# Designing a minibinder for a Bacillaceae gamma-glutamylcyclotransferase family protein

The target is a gamma-glutamylcyclotransferase family protein from Bacillaceae.

Target sequence: MKLFVYGTLMTGEGNHFFLTKARRLADRARVKGDLYDTGFGYPALVRGDGDVWGELYEVTSELLPAIDELEGFRAGRNWNLYYRTTTDVITNFGLQKALVYYYNKPVQSGNKIYSGDWKARS

Starting binder: QLPRKARRQIGPFVFYFEYDEDGDLHVDVYTIDDDGNLTYVGELFHPYAEVPGVDLEDEDVLPILFKPA

This is the structural model for those sequences.
């Protein structure tokens, strides 16, 4: 299965070790949406018309529960930190369907990352 | 009283959590293979001021200690 990541799981970010056994499919990809700084040191992807930049991985069913737990997501639970779903990912080799985590808490409009890129968040 | 140390296996990862004498939290992370062999992949250190009294058995401990997304 494919996973799109846009924050702390990316190459060079603090949680990238979670992907140590995953294959990177795209070094740079994008999804439609808006990106915010949560103010807690990690990003929030929400629905929107912007572009959010990230990386695309192939992940196993064994790895996915660990990523879900990092993201505070559990299927059937009402109050998740992030919600996992499928989205379209734009790559240099075409449109790909992948899993992504949407932030499931309020965001502050003043914390919008207009670049859509966590690595360019100033 | 909250536990001073914990071990959790989640998917292919094993996490070792331990509060030291100053109340600072140390996290060591390993991958585990099918034979039970551990390979070290890293550590995190959390000063007490950032994680006071975190329940190491909380099902949501990872997003509290690790910065998700």
């Amino acid at each position: 299965m494919k996973l799109f990541v846009y924050g702390t799981l990316m190459t060079g970010e603090g949680n990238h070790f979670f992907l140590t056994k995953a294959r990177r499919l795209a070094d740079r990809a994008r999804v439609k949406g808006d990106l915010y700084d949560t103010g807690f040191g990690y990003p929030a992807l929400v629905r929107g018309d912007g572009d959010v930049w990230g990386e695309l991985y192939e992940v196993t069913s064994e790895l996915l529960p660990a990523i879900d737990e990092l993201e505070g997501f559990r299927a059937g639970r009402n109050w998740n930190l992030y919600y996992r779903t499928t989205t379209d990912v734009i790559t240099n080799f075409g449109l790909q369907k992948a899993l992504v985590y949407y932030y499931n808490k309020p965001v502050q409009s003043g914390n919008k990352i207009y670049s859509g890129d966590w690595k360019a968040r100033s | 009283q909250l536990p001073r140390k914990a071990r959790r296996q989640i998917g292919p990862f094993v996490f070792y959590f331990e509060y030291d004498e100053d109340g600072d939290l140390h996290v060591d992370v390993y991958t585990i293979d099918d034979d039970g062999n551990l390979t070290y992949v890293g550590e995190l250190f959390h000063p007490y001021a950032e994680v006071p009294g975190v329940d190491l058995e909380d099902e949501d401990v990872l997003p509290i200690l690790f910065k998700p997304a």

All structures and binding changes here come from a computer model's assessment of each variant's interface, not from measurements.

## Mutant 1

What happens when the binder changes from F to Q at position 66?

Prediction: Predicted affinity is far lower than for the baseline, the best design so far, which here is the starting binder. From the binder's helix, F66 rests against target N15, F17 and L70. With glutamine, the binder cannot be placed reliably, suggesting that a polar amide is a poor substitute for a ring on this largely hydrophobic patch. The substitution is dropped.

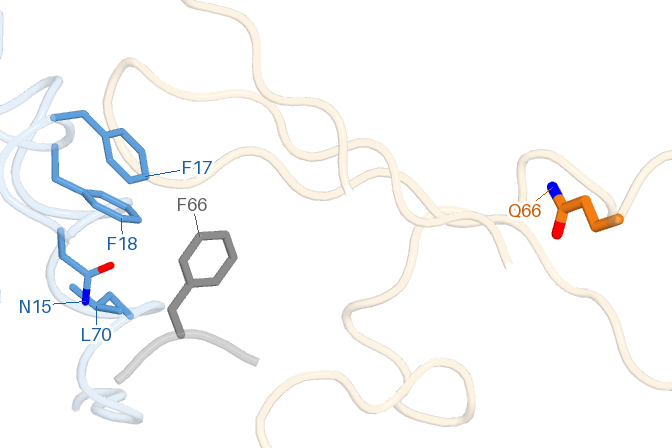
F to Q at position 66, overlaid on the baseline pose, with the old side chain gray, the new one orange and target N15, F17, F18 and L70 blue. Throughout, dashed lines are the polar contacts of just the one model drawn; a bond that most other predictions lack is treated as absent in the text.

## Mutant 2

How does A to V at position 69, the binder's last residue, affect binding?

Prediction: The mutant has lower predicted affinity and is set aside. Binder A69 nestles among target Y6, P43 and Y82, hydrogen bonding backbone to backbone with G7 and T8. Valine bonds with target Y6 and G7 instead, and the whole binder shifts. The pocket probably lacks room for a branched side chain in the original arrangement.

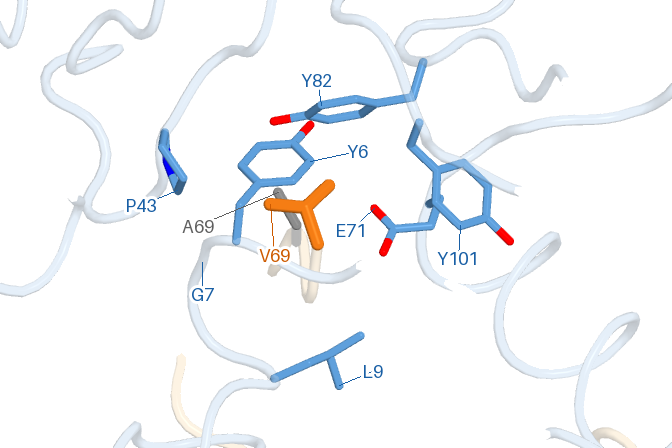
A to V at position 69, among target Y6, G7, P43, E71 and Y82.

## Mutant 3

What follows from R to A at position 8 together with F to Y at position 66?

Prediction: Predicted affinity is much lower, so neither is kept. Alanine cannot make the salt bridge from binder R8, on the first strand, to target E69, while tyrosine brings a hydroxyl to the patch around target F17 and L70. No dependable bound structure emerges, and either substitution could be responsible.

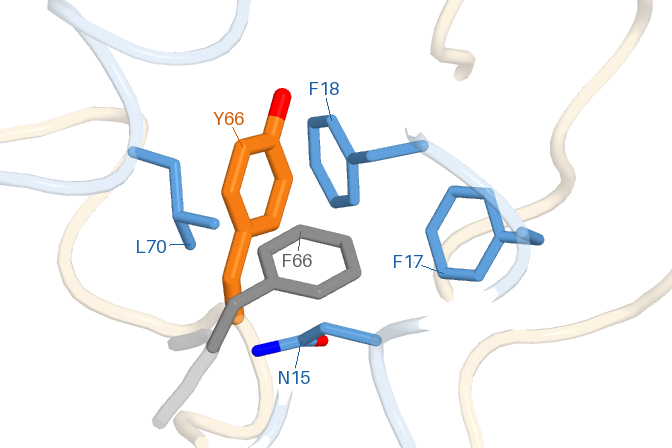
F to Y at position 66, overlaid on the baseline pose beside target N15, F17, F18 and L70.

## Mutant 4

What does P to V at position 63 do in the binder's helix?

Prediction: It lowers predicted affinity, and the baseline stands. Proline sits against target L70 and G72, whereas valine only grazes that area. Neighboring binder L62 also loses target L70, so proline's rigid ring may help seat this part of the helix.

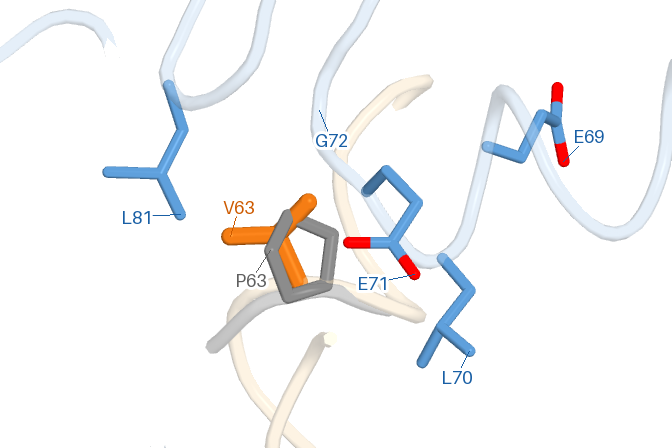
P to V at position 63, near target L70, G72 and L81.

## Mutant 5

How does the binder fare with R to H at position 8 and P to A at position 12?

Prediction: Affinity is predicted to be lower, and both are discarded. The shorter, mostly neutral histidine gives up the salt bridge to target E69. In the binder's loop, alanine gains a backbone hydrogen bond with target E62 but loses L63. Binder L62 and P63 also leave target L70, so the cost cannot be traced to one change.

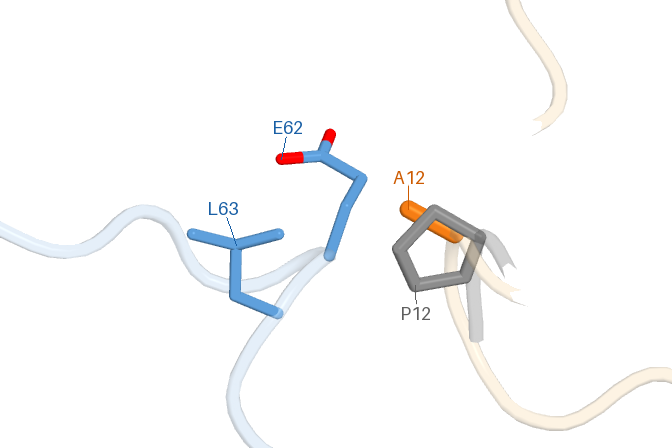
P to A at position 12, beside target E62 and L63.

## Mutant 6

What is the effect of R to Y at position 8 with K to Y at position 67?

Prediction: The pair gives far lower predicted affinity and is dropped. In the baseline, binder R8 pairs with target E69, while K67 in the binder's tail lies along target G41 and Y42, its backbone bonded to T8 and N15. Both substitutions trade a flexible, positive side chain for a bulky ring. The mutant's placement is too uncertain to show which contacts survive.

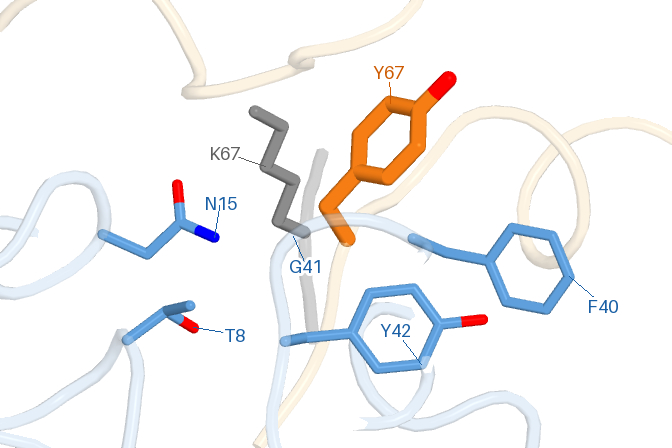
K to Y at position 67, with target T8, N15, G41 and Y42.

## Mutant 7

How does the binder's tail respond to P to M at position 68?

Prediction: Predicted affinity is lower, so proline stays. Methionine preserves the backbone hydrogen bond to target T8 and contact with Y42, E71 and Y82, but exchanges L70 for L81. Binder L62 and P63 lose target L70 too. A more flexible tail may hold the nearby helix less precisely.

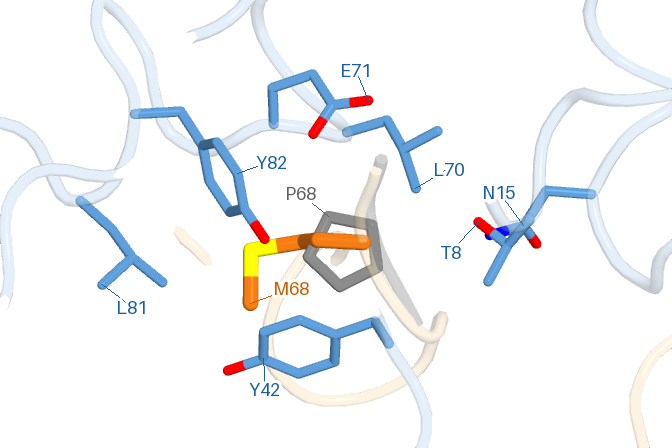
P to M at position 68, among target Y42, L70, L81 and Y82.

## Mutant 8

What comes of F to L at position 66?

Prediction: Leucine yields lower predicted affinity and is not retained. It still touches target L70 and makes a backbone hydrogen bond to N15, but loses the ring's close fit against N15 and F17. Other binder residues pick up target F17, while binder D60 loses its salt bridge to target R77. Hydrophobicity alone seems insufficient to replace phenylalanine's shape.

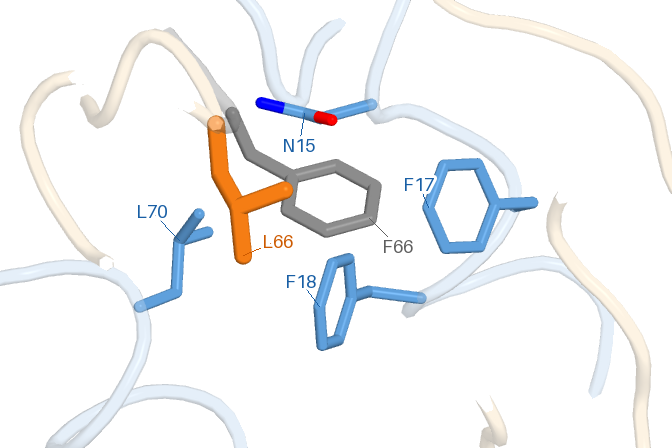
F to L at position 66, facing target N15, F17 and L70.

## Mutant 9

What happens with F to Y at position 15 and E to R at position 59?

Prediction: Together they lower predicted affinity, leaving the baseline as it is. On the binder's second strand, tyrosine maintains contact with target F18. At loop position 59, a salt bridge to target R74 gives way to neighboring positive charges. Repulsion is plausible, but the tyrosine may contribute, and binder F66 also loses target N15.

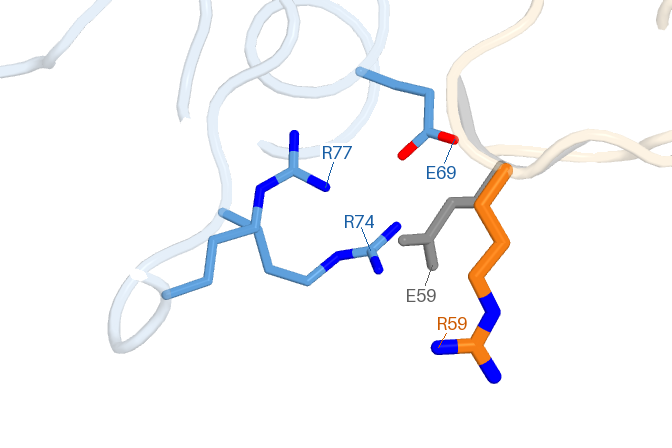
E to R at position 59, near target E69, R74 and R77.

## Mutant 10

How do T to Q at position 31 and P to K at position 63 act together?

Prediction: Predicted affinity comes out lower, and neither carries forward. Glutamine, on the third strand, touches target K21 as threonine does. Lysine reaches target L81 in place of L70, which binder L62 also loses. This resembles mutant 4, although the paired substitutions prevent a firm assignment.

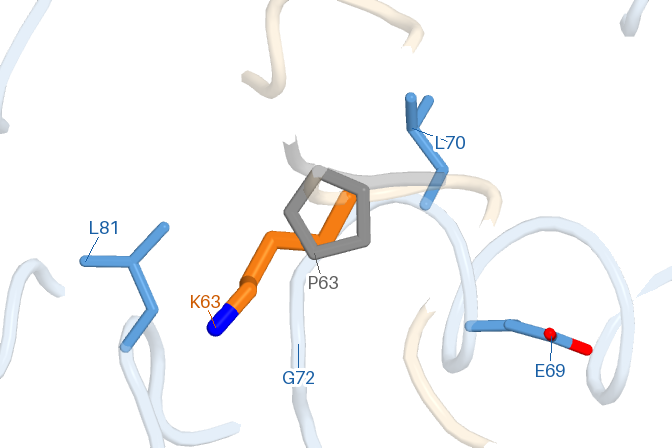
P to K at position 63, near target L70, G72 and L81.

## Mutant 11

What does I to Y at position 10 do on the first strand?

Prediction: Predicted affinity is about the same, and the baseline keeps isoleucine. Both side chains lie against target A66 and E69, suggesting room for either a branched chain or a ring. New polar contacts from binder E59 and D60 to target R74 bring no clear benefit.

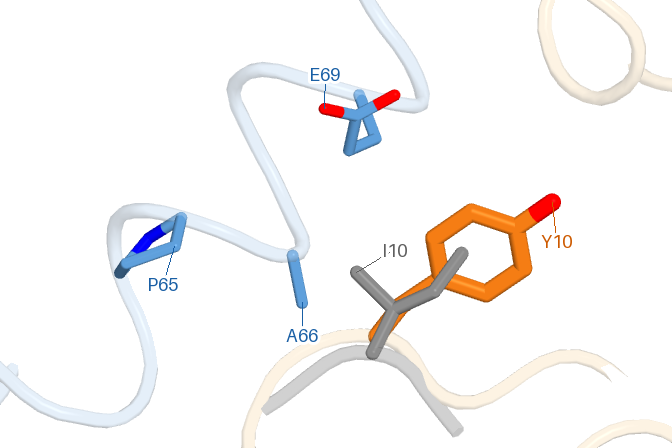
I to Y at position 10, beside target P65, A66 and E69.

## Mutant 12

What is the result of P to G at position 63?

Prediction: With glycine, predicted affinity is lower, so proline remains. Lacking a side chain, glycine merely brushes target E69 and L70, and binder L62 again loses target L70. Small, branched and long replacements all disturb this contact, which points to a role for proline's particular geometry.

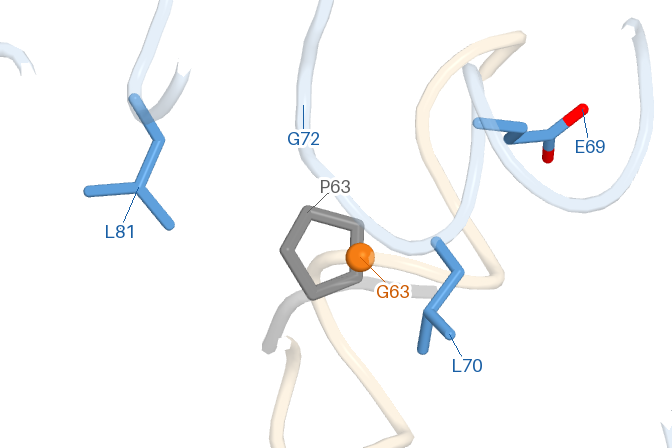
P to G at position 63, near target E69, L70 and G72.

## Mutant 13

How does E to D at position 59 combine with A to V at position 69?

Prediction: The combination has lower predicted affinity and is discarded. The shorter aspartate no longer holds target R74, and binder D60 loses target R77. Valine again shifts the binder, bonding to the backbone of target Y6 and G7. Since valine is unfavorable alone, any added cost from aspartate is unclear.

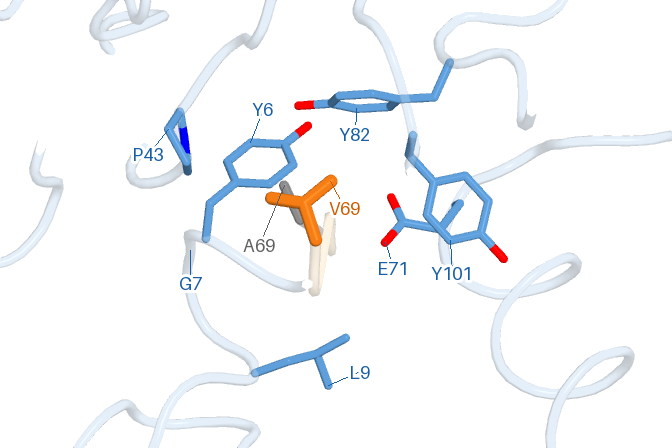
A to V at position 69, surrounded by target Y6, G7, P43, E71 and Y82.

## Mutant 14

What follows from P to I at position 12?

Prediction: Predicted affinity is higher, and this mutant becomes the baseline. Isoleucine keeps the loop against target E62 and L63 and also reaches K21, while binder I10 gains target P65. The larger hydrophobic side chain probably covers more surface, including the hydrocarbon portion of the lysine.

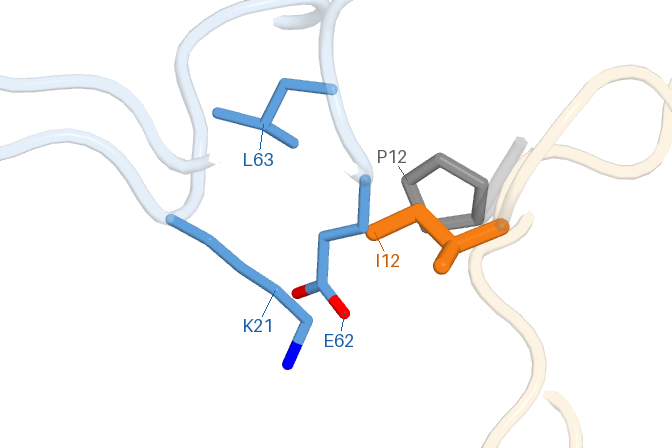
P to I at position 12, with target K21, E62 and L63.

## Mutant 15

What happens with F to L at position 15 and K to R at position 67?

Prediction: Predicted affinity is far lower than for the new baseline, so both are dropped. Leucine loses the ring's contact with target F18. Arginine preserves the backbone hydrogen bonds to target T8 and N15 and still lies along G41 and Y42. The missing aromatic contact is the more visible explanation, but neither substitution is tested alone.

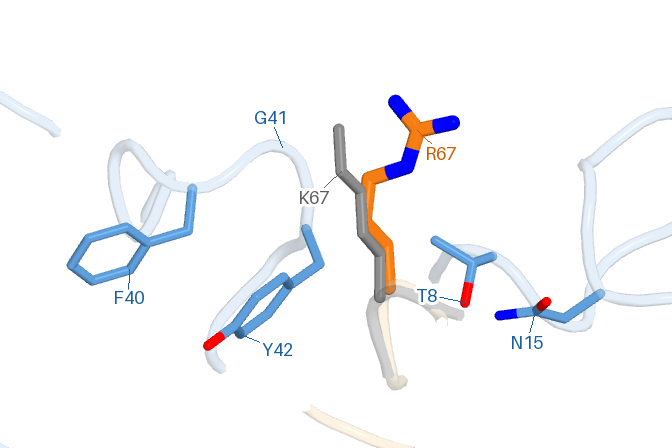
K to R at position 67, beside target T8, N15, G41 and Y42.

## Mutant 16

How does G to H at position 42, on the fourth strand, affect binding?

Prediction: Histidine gives higher predicted affinity and joins I12 in the baseline. Glycine scarcely reaches target F17, whereas histidine settles against it, plausibly giving that aromatic side chain more cover. Elsewhere, binder E59 gains a salt bridge to target R77, while binder T31 and V41 lose target K21 and T20, respectively.

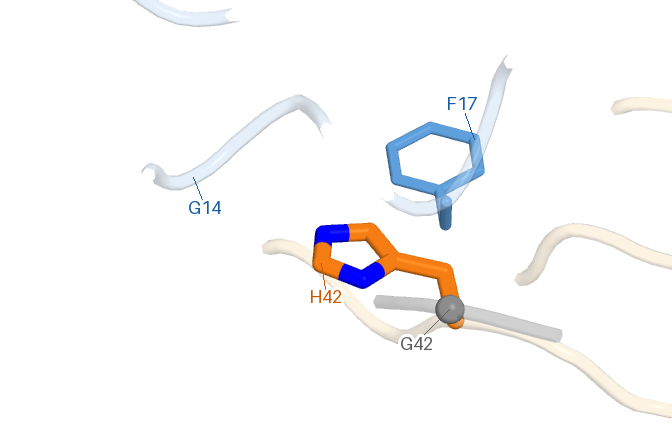
G to H at position 42, near target G14 and F17.

## Mutant 17

What is the effect of E to P at position 59?

Prediction: Predicted affinity is essentially unchanged, and glutamate stays. Proline gives up the salt bridges to target R74 and R77 but still leans on R74. Those bridges may contribute little overall, as is common for charge pairs exposed to water.

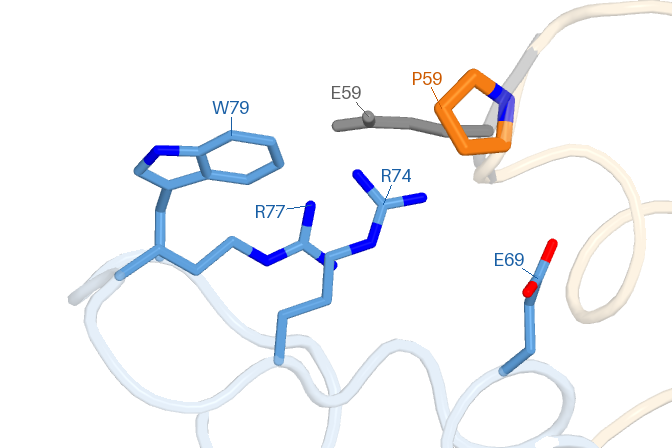
E to P at position 59, near target R74 and R77.

## Mutant 18

What comes of L to V at position 25 with H to V at position 46?

Prediction: Affinity is predicted to be higher, and both enter the baseline. These positions, on the third and fourth strands, make no consistent target contact before or after. Target R74 gains a backbone hydrogen bond with binder E59 but also lies near the like charge of binder R8, so the contacts do not explain the gain. Valine's preference for strands might steady the binder's sheet.

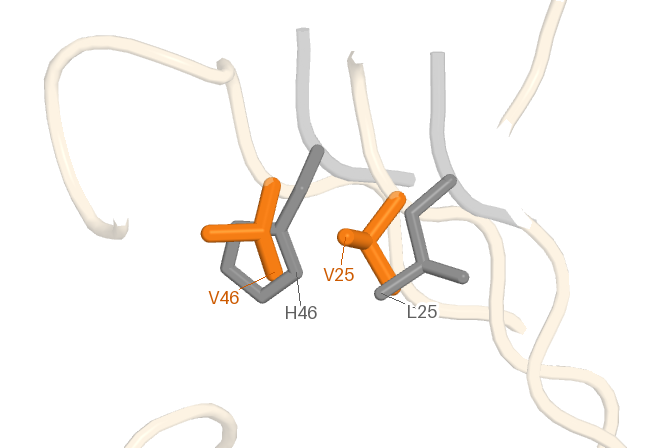
L to V at position 25 and H to V at position 46, with no target residue near enough to show.

## What this target wants from a binder

The best design carries P to I at position 12, L to V at position 25, G to H at position 42 and H to V at position 46. Its predicted affinity is far higher than the starting binder's, and its interface is modelled with confidence.

Final binder: QLPRKARRQIGIFVFYFEYDEDGDVHVDVYTIDDDGNLTYVHELFVPYAEVPGVDLEDEDVLPILFKPA

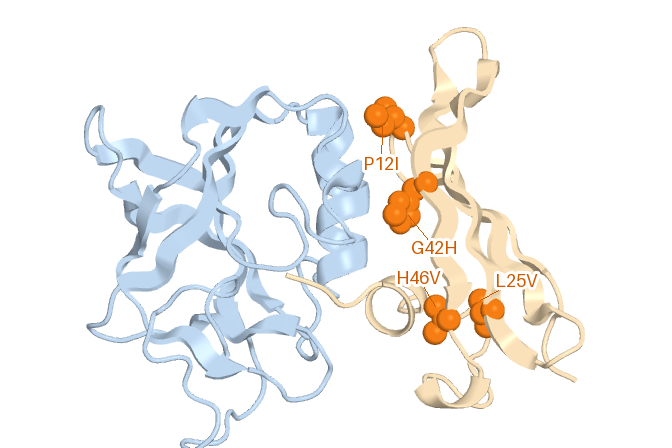
The final complex, with the target pale blue, the binder pale orange and side chains that differ from the start as orange spheres.

The predictions favor a binder tail of K67, P68 and a small A69, hydrogen bonded through its backbone to the target loop around G7 and T8. In the binder's helix, they favor proline at 63 and phenylalanine at 66, with L62 alongside, to cover target L70. Around target F17 and F18, they favor the rings of binder F13, F15, H42 and F66. Isoleucine suits binder position 12, and the valine pair at 25 and 46 appears to help indirectly.

Position 10 tolerates tyrosine and position 59 tolerates proline. Keeping binder R8 opposite target E69 and avoiding a positive charge at binder position 59 both look prudent, though the evidence comes from paired substitutions. The predictions most clearly disfavor enlarging binder A69 to valine, replacing the prolines at 63 and 68, and giving up phenylalanine at 66, especially for polar glutamine.